# Substitutions in a minibinder against a DinB-like protein

The target was a DinB-like domain-containing protein from Cytophagaceae, possibly a single domain of it: MLNDTRLLADHLAQVHDLVDSPAFDRNSPDNGPWKTEFAQLISRVHSLLLLADLIDKRVDFRQGVGVNGKVQDITSLVNWMHDRMPAVSSEPAEQLPGNRLNRYFNAGTGRFANGCLFTVEFDSELAFFIDDQRIYLNRQIRRAVSEAEEAIQSHARHNL

The starting design was a 76-residue minibinder: MSEFEREIKRKLEELLASLDLGNMSDEEILEVVKDFLDEILEGYYVTAILVHGNKLPVFLEDEEGEEITVNVEFKR

Predicted complex (target, then binder):
Amino acid sequence: MLNDTRLLADHLAQVHDLVDSPAFDRNSPDNGPWKTEFAQLISRVHSLLLLADLIDKRVDFRQGVGVNGKVQDITSLVNWMHDRMPAVSSEPAEQLPGNRLNRYFNAGTGRFANGCLFTVEFDSELAFFIDDQRIYLNRQIRRAVSEAEEAIQSHARHNL
Amino acid sequence: MSEFEREIKRKLEELLASLDLGNMSDEEILEVVKDFLDEILEGYYVTAILVHGNKLPVFLEDEEGEEITVNVEFKR
């Protein structure tokens, strides 16, 4: 990808199309395409963040990230969600050790099916959950894409 | 809105109206609602419940995997 400017441009375009997908609008149906679109978005953002890490420009902000032993920053959060996604997509909700993939538009305190409490901090912000891990579409995913894109494009410019 | 969704909404509104909400935390409200739904729902799974100000959206999944959201309002 780094060695092919067309391939990089195509990947970035795909990421931007997914981030802006109408599947993530508040009025999108609960059983619409948002789960499939989110899985694709996480996969593409995962690749983008790994590329930024490869060039020593890891996107490492922690705002909104539930930091724990395995999740330390936005890159490790996206890595974790990417790794978890196949299980969430293939198993019935009642058989998962945690929660399924969920989305929320409303700030508040909630309880998942497994009894775990969770918080969504912002009313105007789409939040996605896999188990007890949350990721915000604008504050986290868009920011991560923007920071990774700038780092990668800057790297390309400075390696004449 | 389906007849099922209207019935669940009505039952939840009746439950919440019977509670001393001003003396309950969000966590306590969530637990009471979860226990109530576990008692009355057949063929549906509660995937999540959220308290948002005076709103309580309840997220359900039927046996066919279709997702349903029941939006309930209450006063404290």

All structures and outcomes described here were predicted, and none rests on a binding measurement.

The site centered on the target strand running from G108 to F112. At the start, strand 1 of the binder paired with it, with backbone hydrogen bonds from binder T47, I49 and V51 to target A113, R111 and T109, respectively. Binder A48 and L50 faced a hydrophobic patch formed by target Y104, F112 and F118. Binder helix 2 lay over target T109 to R111 and L117, while strand 3 reached the target loop at D30 and N31.

## Trial 1: H52Y and F59Y

In this binder, H52Y with F59Y did not appreciably alter predicted binding. H52, on strand 1, had hydrogen-bonded to target D123 and the A107 backbone, whereas tyrosine bonded to target N106. On strand 2, Y59 kept the phenylalanine's contact with target Y104 and added N102. The exchanges may have balanced out, and the starting design was retained.

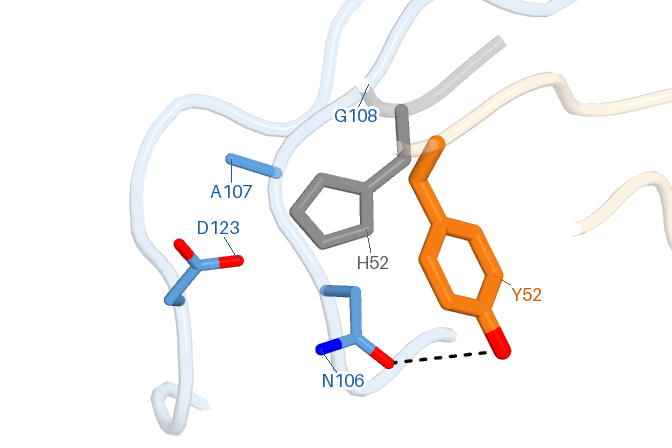
H52Y near target N106, A107 and D123, with the old side chain gray, the new one orange and target residues blue. Only one of the repeated predictions is pictured each time, with dashes for its possible hydrogen bonds; the text follows the consensus of the predictions, so the two can differ.

## Trial 2: V46L and T47W

The V46L/T47W variant was predicted to engage the target less strongly than the starting design. On strand 1, V46 had only grazed target A113, while T47 had bonded to its backbone. The variant could not be placed reliably. Replacing two β-branched residues, which favor strands, with larger ones may have disturbed the pairing.

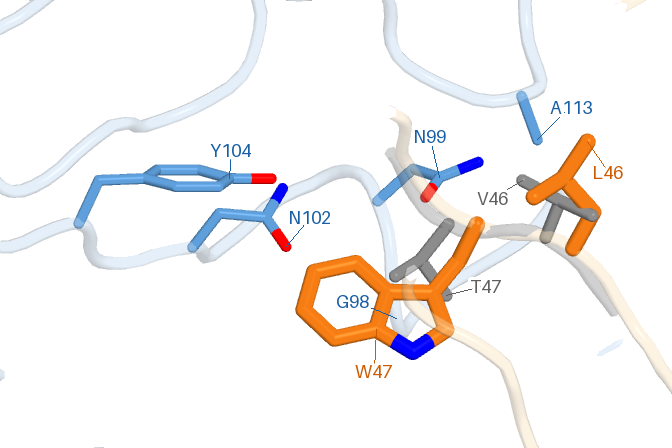
V46L and T47W near target N102, Y104 and A113.

## Trial 3: A48W and L50R

Predicted binding, given A48W and L50R, dropped. Binder A48 had sat against target Y104, F112 and F118, and L50 against N106, G108, T109 and F118. No dependable binding arrangement emerged. Tryptophan may have been too bulky for this patch, or the arginine's charge too costly to bury.

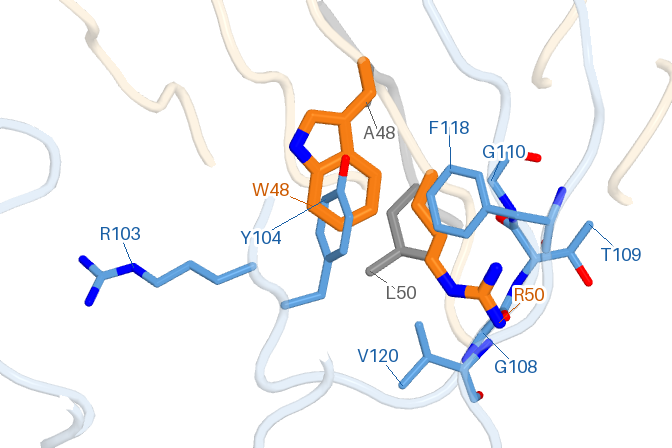
A48W and L50R, with the variant overlaid on the earlier design's pose, near target Y104, G108 and F118.

## Trial 4: V51E and H52F

Computed affinity following V51E and H52F turned out lower. Binder V51 had paired with the backbone of target T109, and H52 had made two hydrogen bonds that a phenyl ring cannot. The variant's position was uncertain, but glutamate's weaker preference for strands could have loosened this end of the pairing.

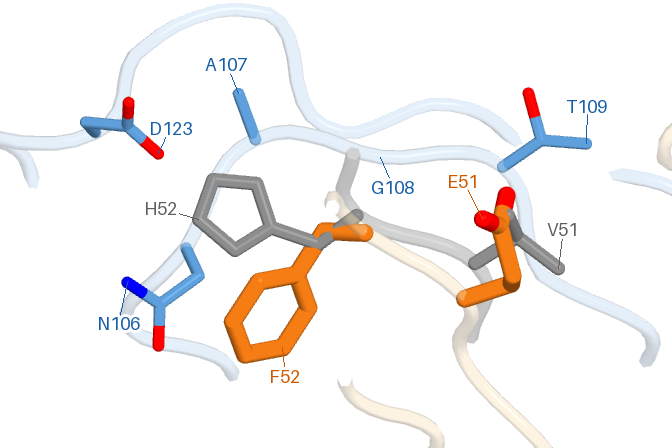
V51E and H52F near target A107, T109 and D123.

## Trial 5: L30F and P57G

Modelled affinity following L30F and P57G decreased relative to the starting design. L30, on helix 2, had covered target T109, G110 and R111, while P57, on strand 2, had no consistent target contact. The variant found no convincing fit. A rigid ring may have suited that surface poorly, or glycine may have made the binder too flexible.

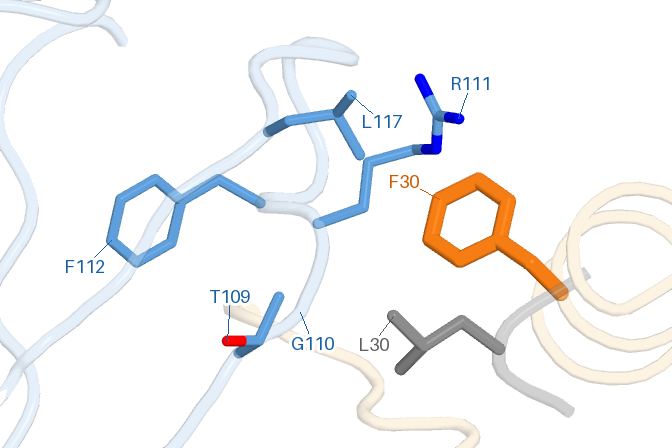
L30F beside target T109, G110 and R111.

## Trial 6: Y45R and E67T

With Y45R and E67T, the binder's expected engagement was roughly preserved. On strand 1, Y45 had hydrogen-bonded to target E94, whereas arginine sat near the like charge of target R100. On strand 3, threonine gave up E67's salt bridge to target K35 and made a backbone hydrogen bond to N31. Neither original interaction appeared essential, and the starting design stayed in place.

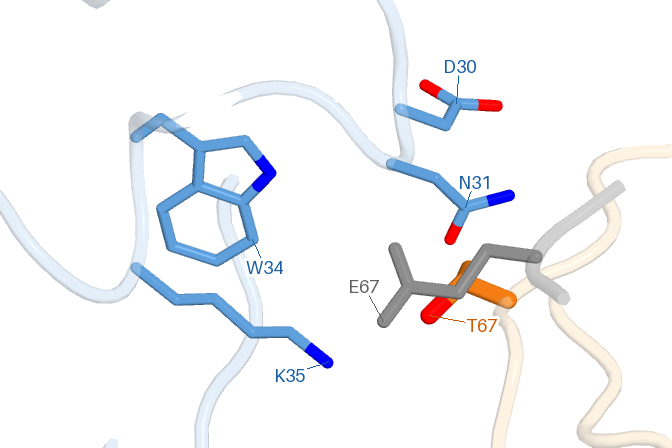
E67T near target D30, N31 and K35.

## Trial 7: L50K and E67A

In this binder, L50K with E67A reduced predicted binding. How the variant would sit was unresolved. Alanine could not bridge to target K35, but that loss had been tolerated in trial 6. Suspicion therefore fell more on lysine, which, like arginine earlier, put a charge at the position facing target F118.

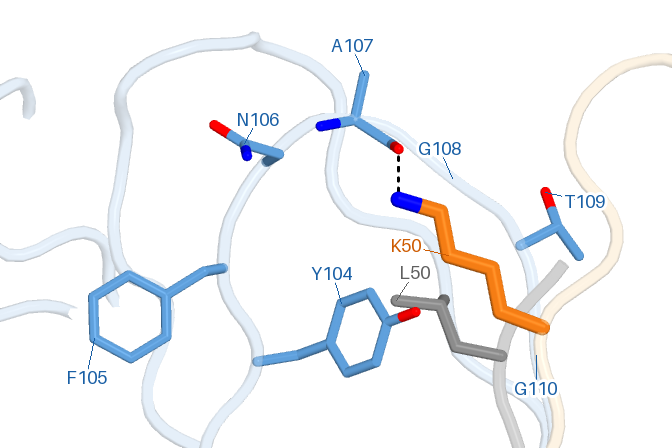
L50K near target Y104, G108 and T109.

## Trial 8: A48M and L50V

The A48M/L50V variant was predicted to engage the target far more strongly than the starting design. Binder M48 kept the contacts with target Y104, F112 and F118 and reached N102. The shorter V50 left target N106 and T109, kept G108 and F118, and gained Y104. Elsewhere, binder T47, E61 and E67 gained polar contacts with target N102, K35 and W34, respectively, while H52 lost its bond to A107.

Positions 48 and 50 point from the same face of the strand, so a flexible methionine beside a compact valine plausibly filled the aromatic patch better. Their separate contributions were unknown. Both were carried forward in the new best design so far.

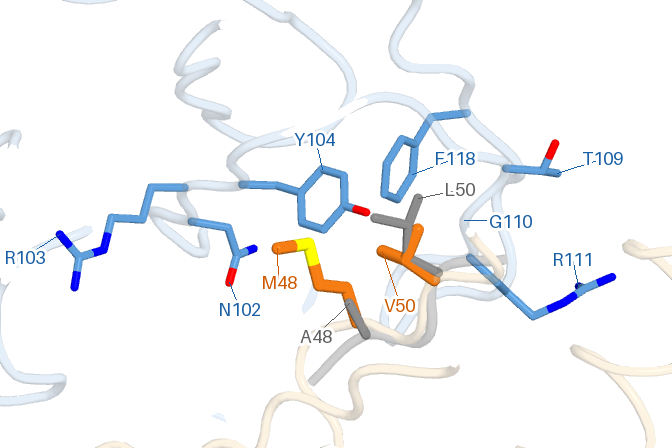
A48M and L50V near target N102, Y104 and F118.

## Trial 9: V50M and H52N

Computed binding, given V50M and H52N, fell. Binder M50 added target T109 and G110 to the valine's contacts, but neighboring M48 left target Y104 and touched F129, suggesting that two long side chains crowded each other. Binder N52 bonded to the target A107 backbone in place of D123. Either substitution could have caused the decline.

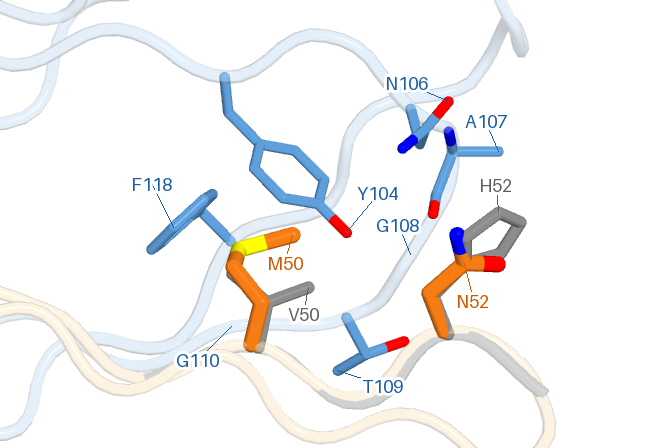
V50M and H52N near target Y104, A107 and F118.

## Trial 10: E27S and L30V

Predicted affinity following E27S and L30V turned out much lower. On helix 2, serine still touched target L117, while valine kept G110 and R111 but lost T109. Binder E67 and T69 also lost hydrogen bonds to target W34 and D30. Both new residues are shorter and less favorable in helices, which may have weakened this helix's support of the interface.

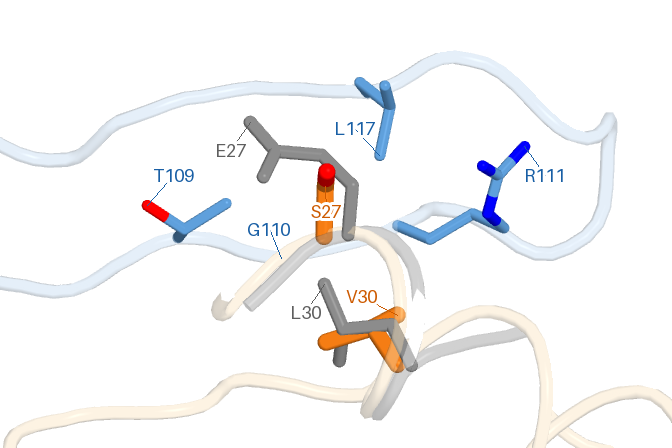
E27S and L30V near target T109, R111 and L117.

## Trial 11: N23R and E67L

Modelled affinity following N23R and E67L increased over the best design so far. Binder loop position 23 had no lasting target contact before or after. E67 had bonded to target N31, W34 and K35 but lay close to the like-charged D30, which leucine merely brushed. Binder H52 regained its bond to target A107, while L30 lost R111 and Y45 lost E94.

Relief of repulsion may have helped, although neutral threonine and alanine at 67 had brought no gain in other pairings. The contacts did not fully explain the result. Both substitutions were carried forward.

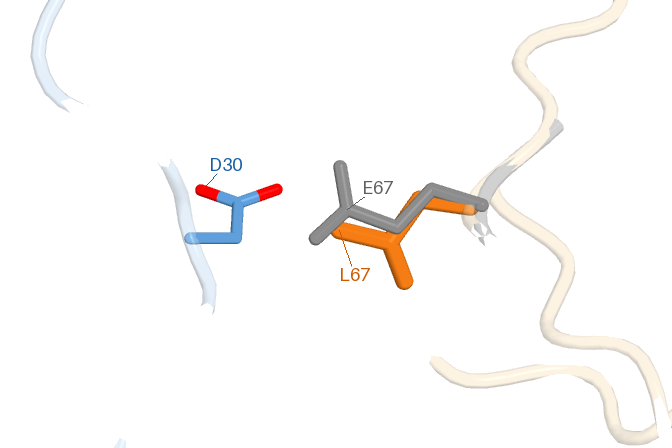
E67L beside target D30, with the old binder overlaid on the new pose.

## Trial 12: L30A and Y45R

With L30A and Y45R, expected engagement was impaired. Binder L30 had covered target T109 and G110, but alanine reached only G110. Y45 had rested on target A113, whereas arginine only skimmed A113 and G98. The thinner packing apparently outweighed a new salt bridge from binder E31 to target R111. Since Y45R had been tolerated in trial 6, L30A was the likelier cause.

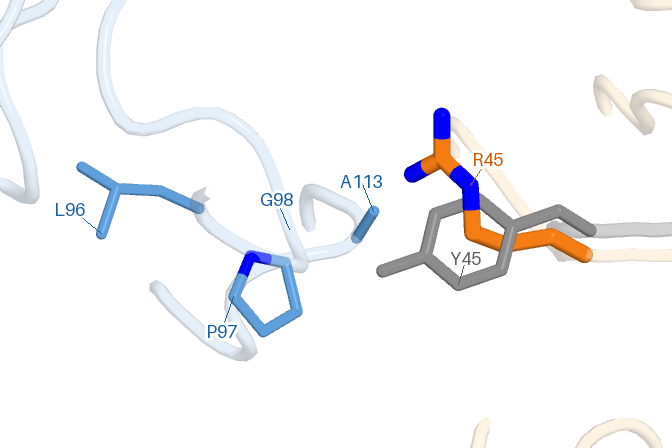
Y45R near target L96, G98 and A113.

## Trial 13: V50Y and L67D

In this binder, V50Y with L67D sharply reduced predicted binding, and no trustworthy complex was obtained. Binder V50 had fitted against target Y104 and G108, where a tyrosine ring probably lacked room. Aspartate also restored a negative charge at the position neighboring target D30.

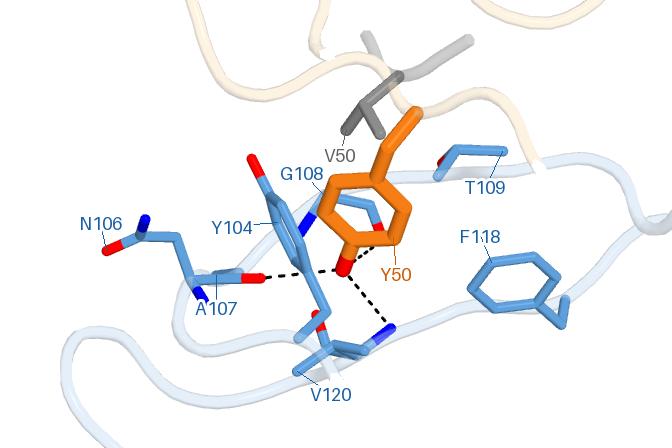
V50Y near target Y104, G108 and F118.

## Trial 14: D26E and Y45E

The D26E/Y45E variant was predicted to engage the target more strongly than the best design so far. On helix 2, E26 kept the aspartate's packing on target T109 and added a hydrogen bond, presumably through its longer reach. Position 45 moved from target A113 to L96, which binder T47 and E61 now also touched. Either the new bond or the closer fit to that loop could have helped, and both substitutions were kept.

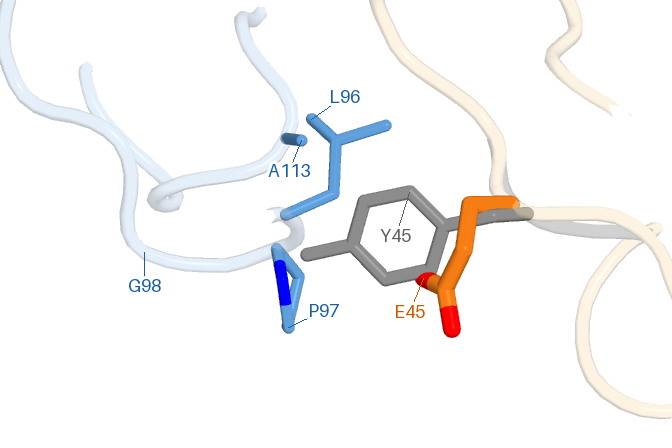
Y45E near target L96, P97 and A113.

## Trial 15: I49D and V51S

Computed binding, given I49D and V51S, dropped steeply, leaving the binder's placement in doubt. Binder I49 and V51 had paired with the backbones of target R111 and T109. Those bonds do not use side chains, but aspartate and serine favor strands less than isoleucine and valine, so the strand itself may have been destabilized.

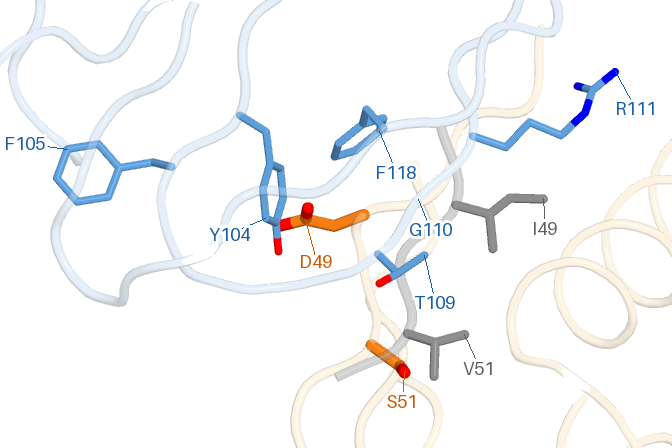
I49D and V51S, with the variant superposed on the earlier design's pose, near target T109, G110 and R111.

## Trial 16: E27R and E45P

Predicted affinity following E27R and E45P turned out far lower. Binder R27 touched target L117 as glutamate had. Proline, however, lost the contact with target L96, as did binder E61. Its constrained backbone may have distorted strand 1, though the charge reversal at 27 could also have contributed.

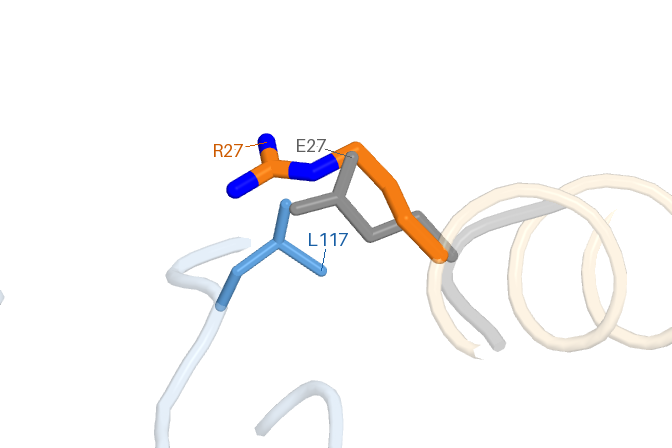
E27R beside target L117.

## Trial 17: E27K and H52F

Modelled affinity following E27K and H52F decreased against the best design so far. Binder K27 still met target L117, and F52 met A107 and G108 as histidine had. Binder F59 lost target Y104, but the contacts at the substituted positions did not explain the decline.

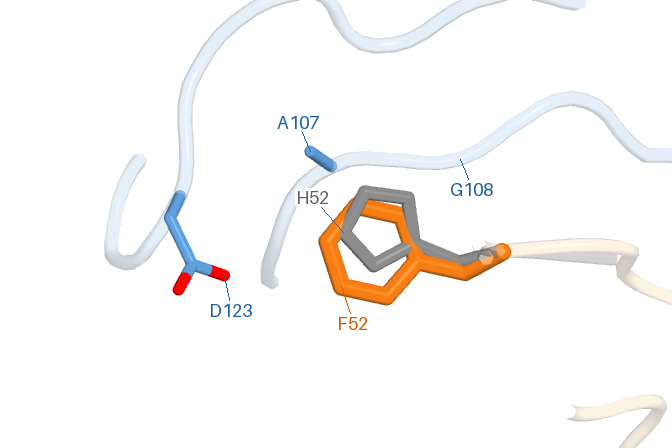
H52F near target A107, G108 and D123.

## The resulting design

The best design overall came from trial 14 and carried N23R, D26E, Y45E, A48M, L50V and E67L. It was predicted to bind far better than the start, with a confidently modelled interface.

Final sequence: MSEFEREIKRKLEELLASLDLGRMSEEEILEVVKDFLDEILEGYEVTMIVVHGNKLPVFLEDEEGELITVNVEFKR

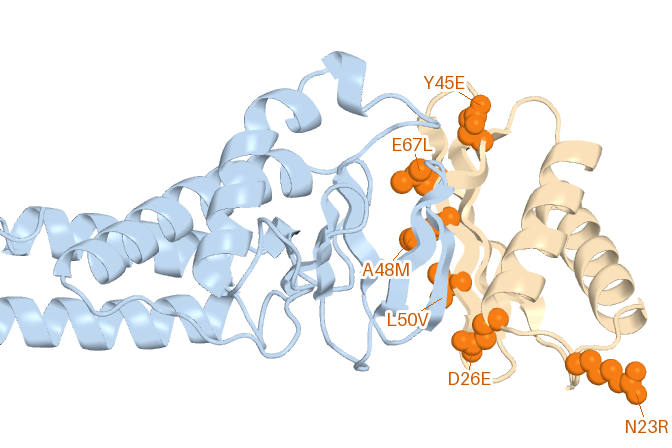
The final complex, with the target pale blue, the binder pale orange and side chains that differ from the start as orange spheres.

## What this target wants from a binder

The predictions favored a binder strand paired with target T109, R111 and A113, holding β-branched residues at 47, 49 and 51. Beside them, they favored methionine at 48 against target Y104, F112 and F118, and a compact valine at 50 against Y104 and G108, with F59 also covering Y104.

On helix 2, the preferred residues were glutamate at 26 for target T109, glutamate at 27 by L117, and leucine at 30 over T109 and G110. At the edges, the predictions favored glutamate at 45 against target L96, uncharged leucine at 67 beside D30, and histidine at 52 by A107, where tyrosine was also tolerated.

Variants fared worse with tryptophan at 47 or 48, charged or large residues at 50, strand-weakening residues at 49 and 51, proline at 45, or any tested replacement at 27 or 30. Because substitutions always came in pairs, each single-position preference remains an inference.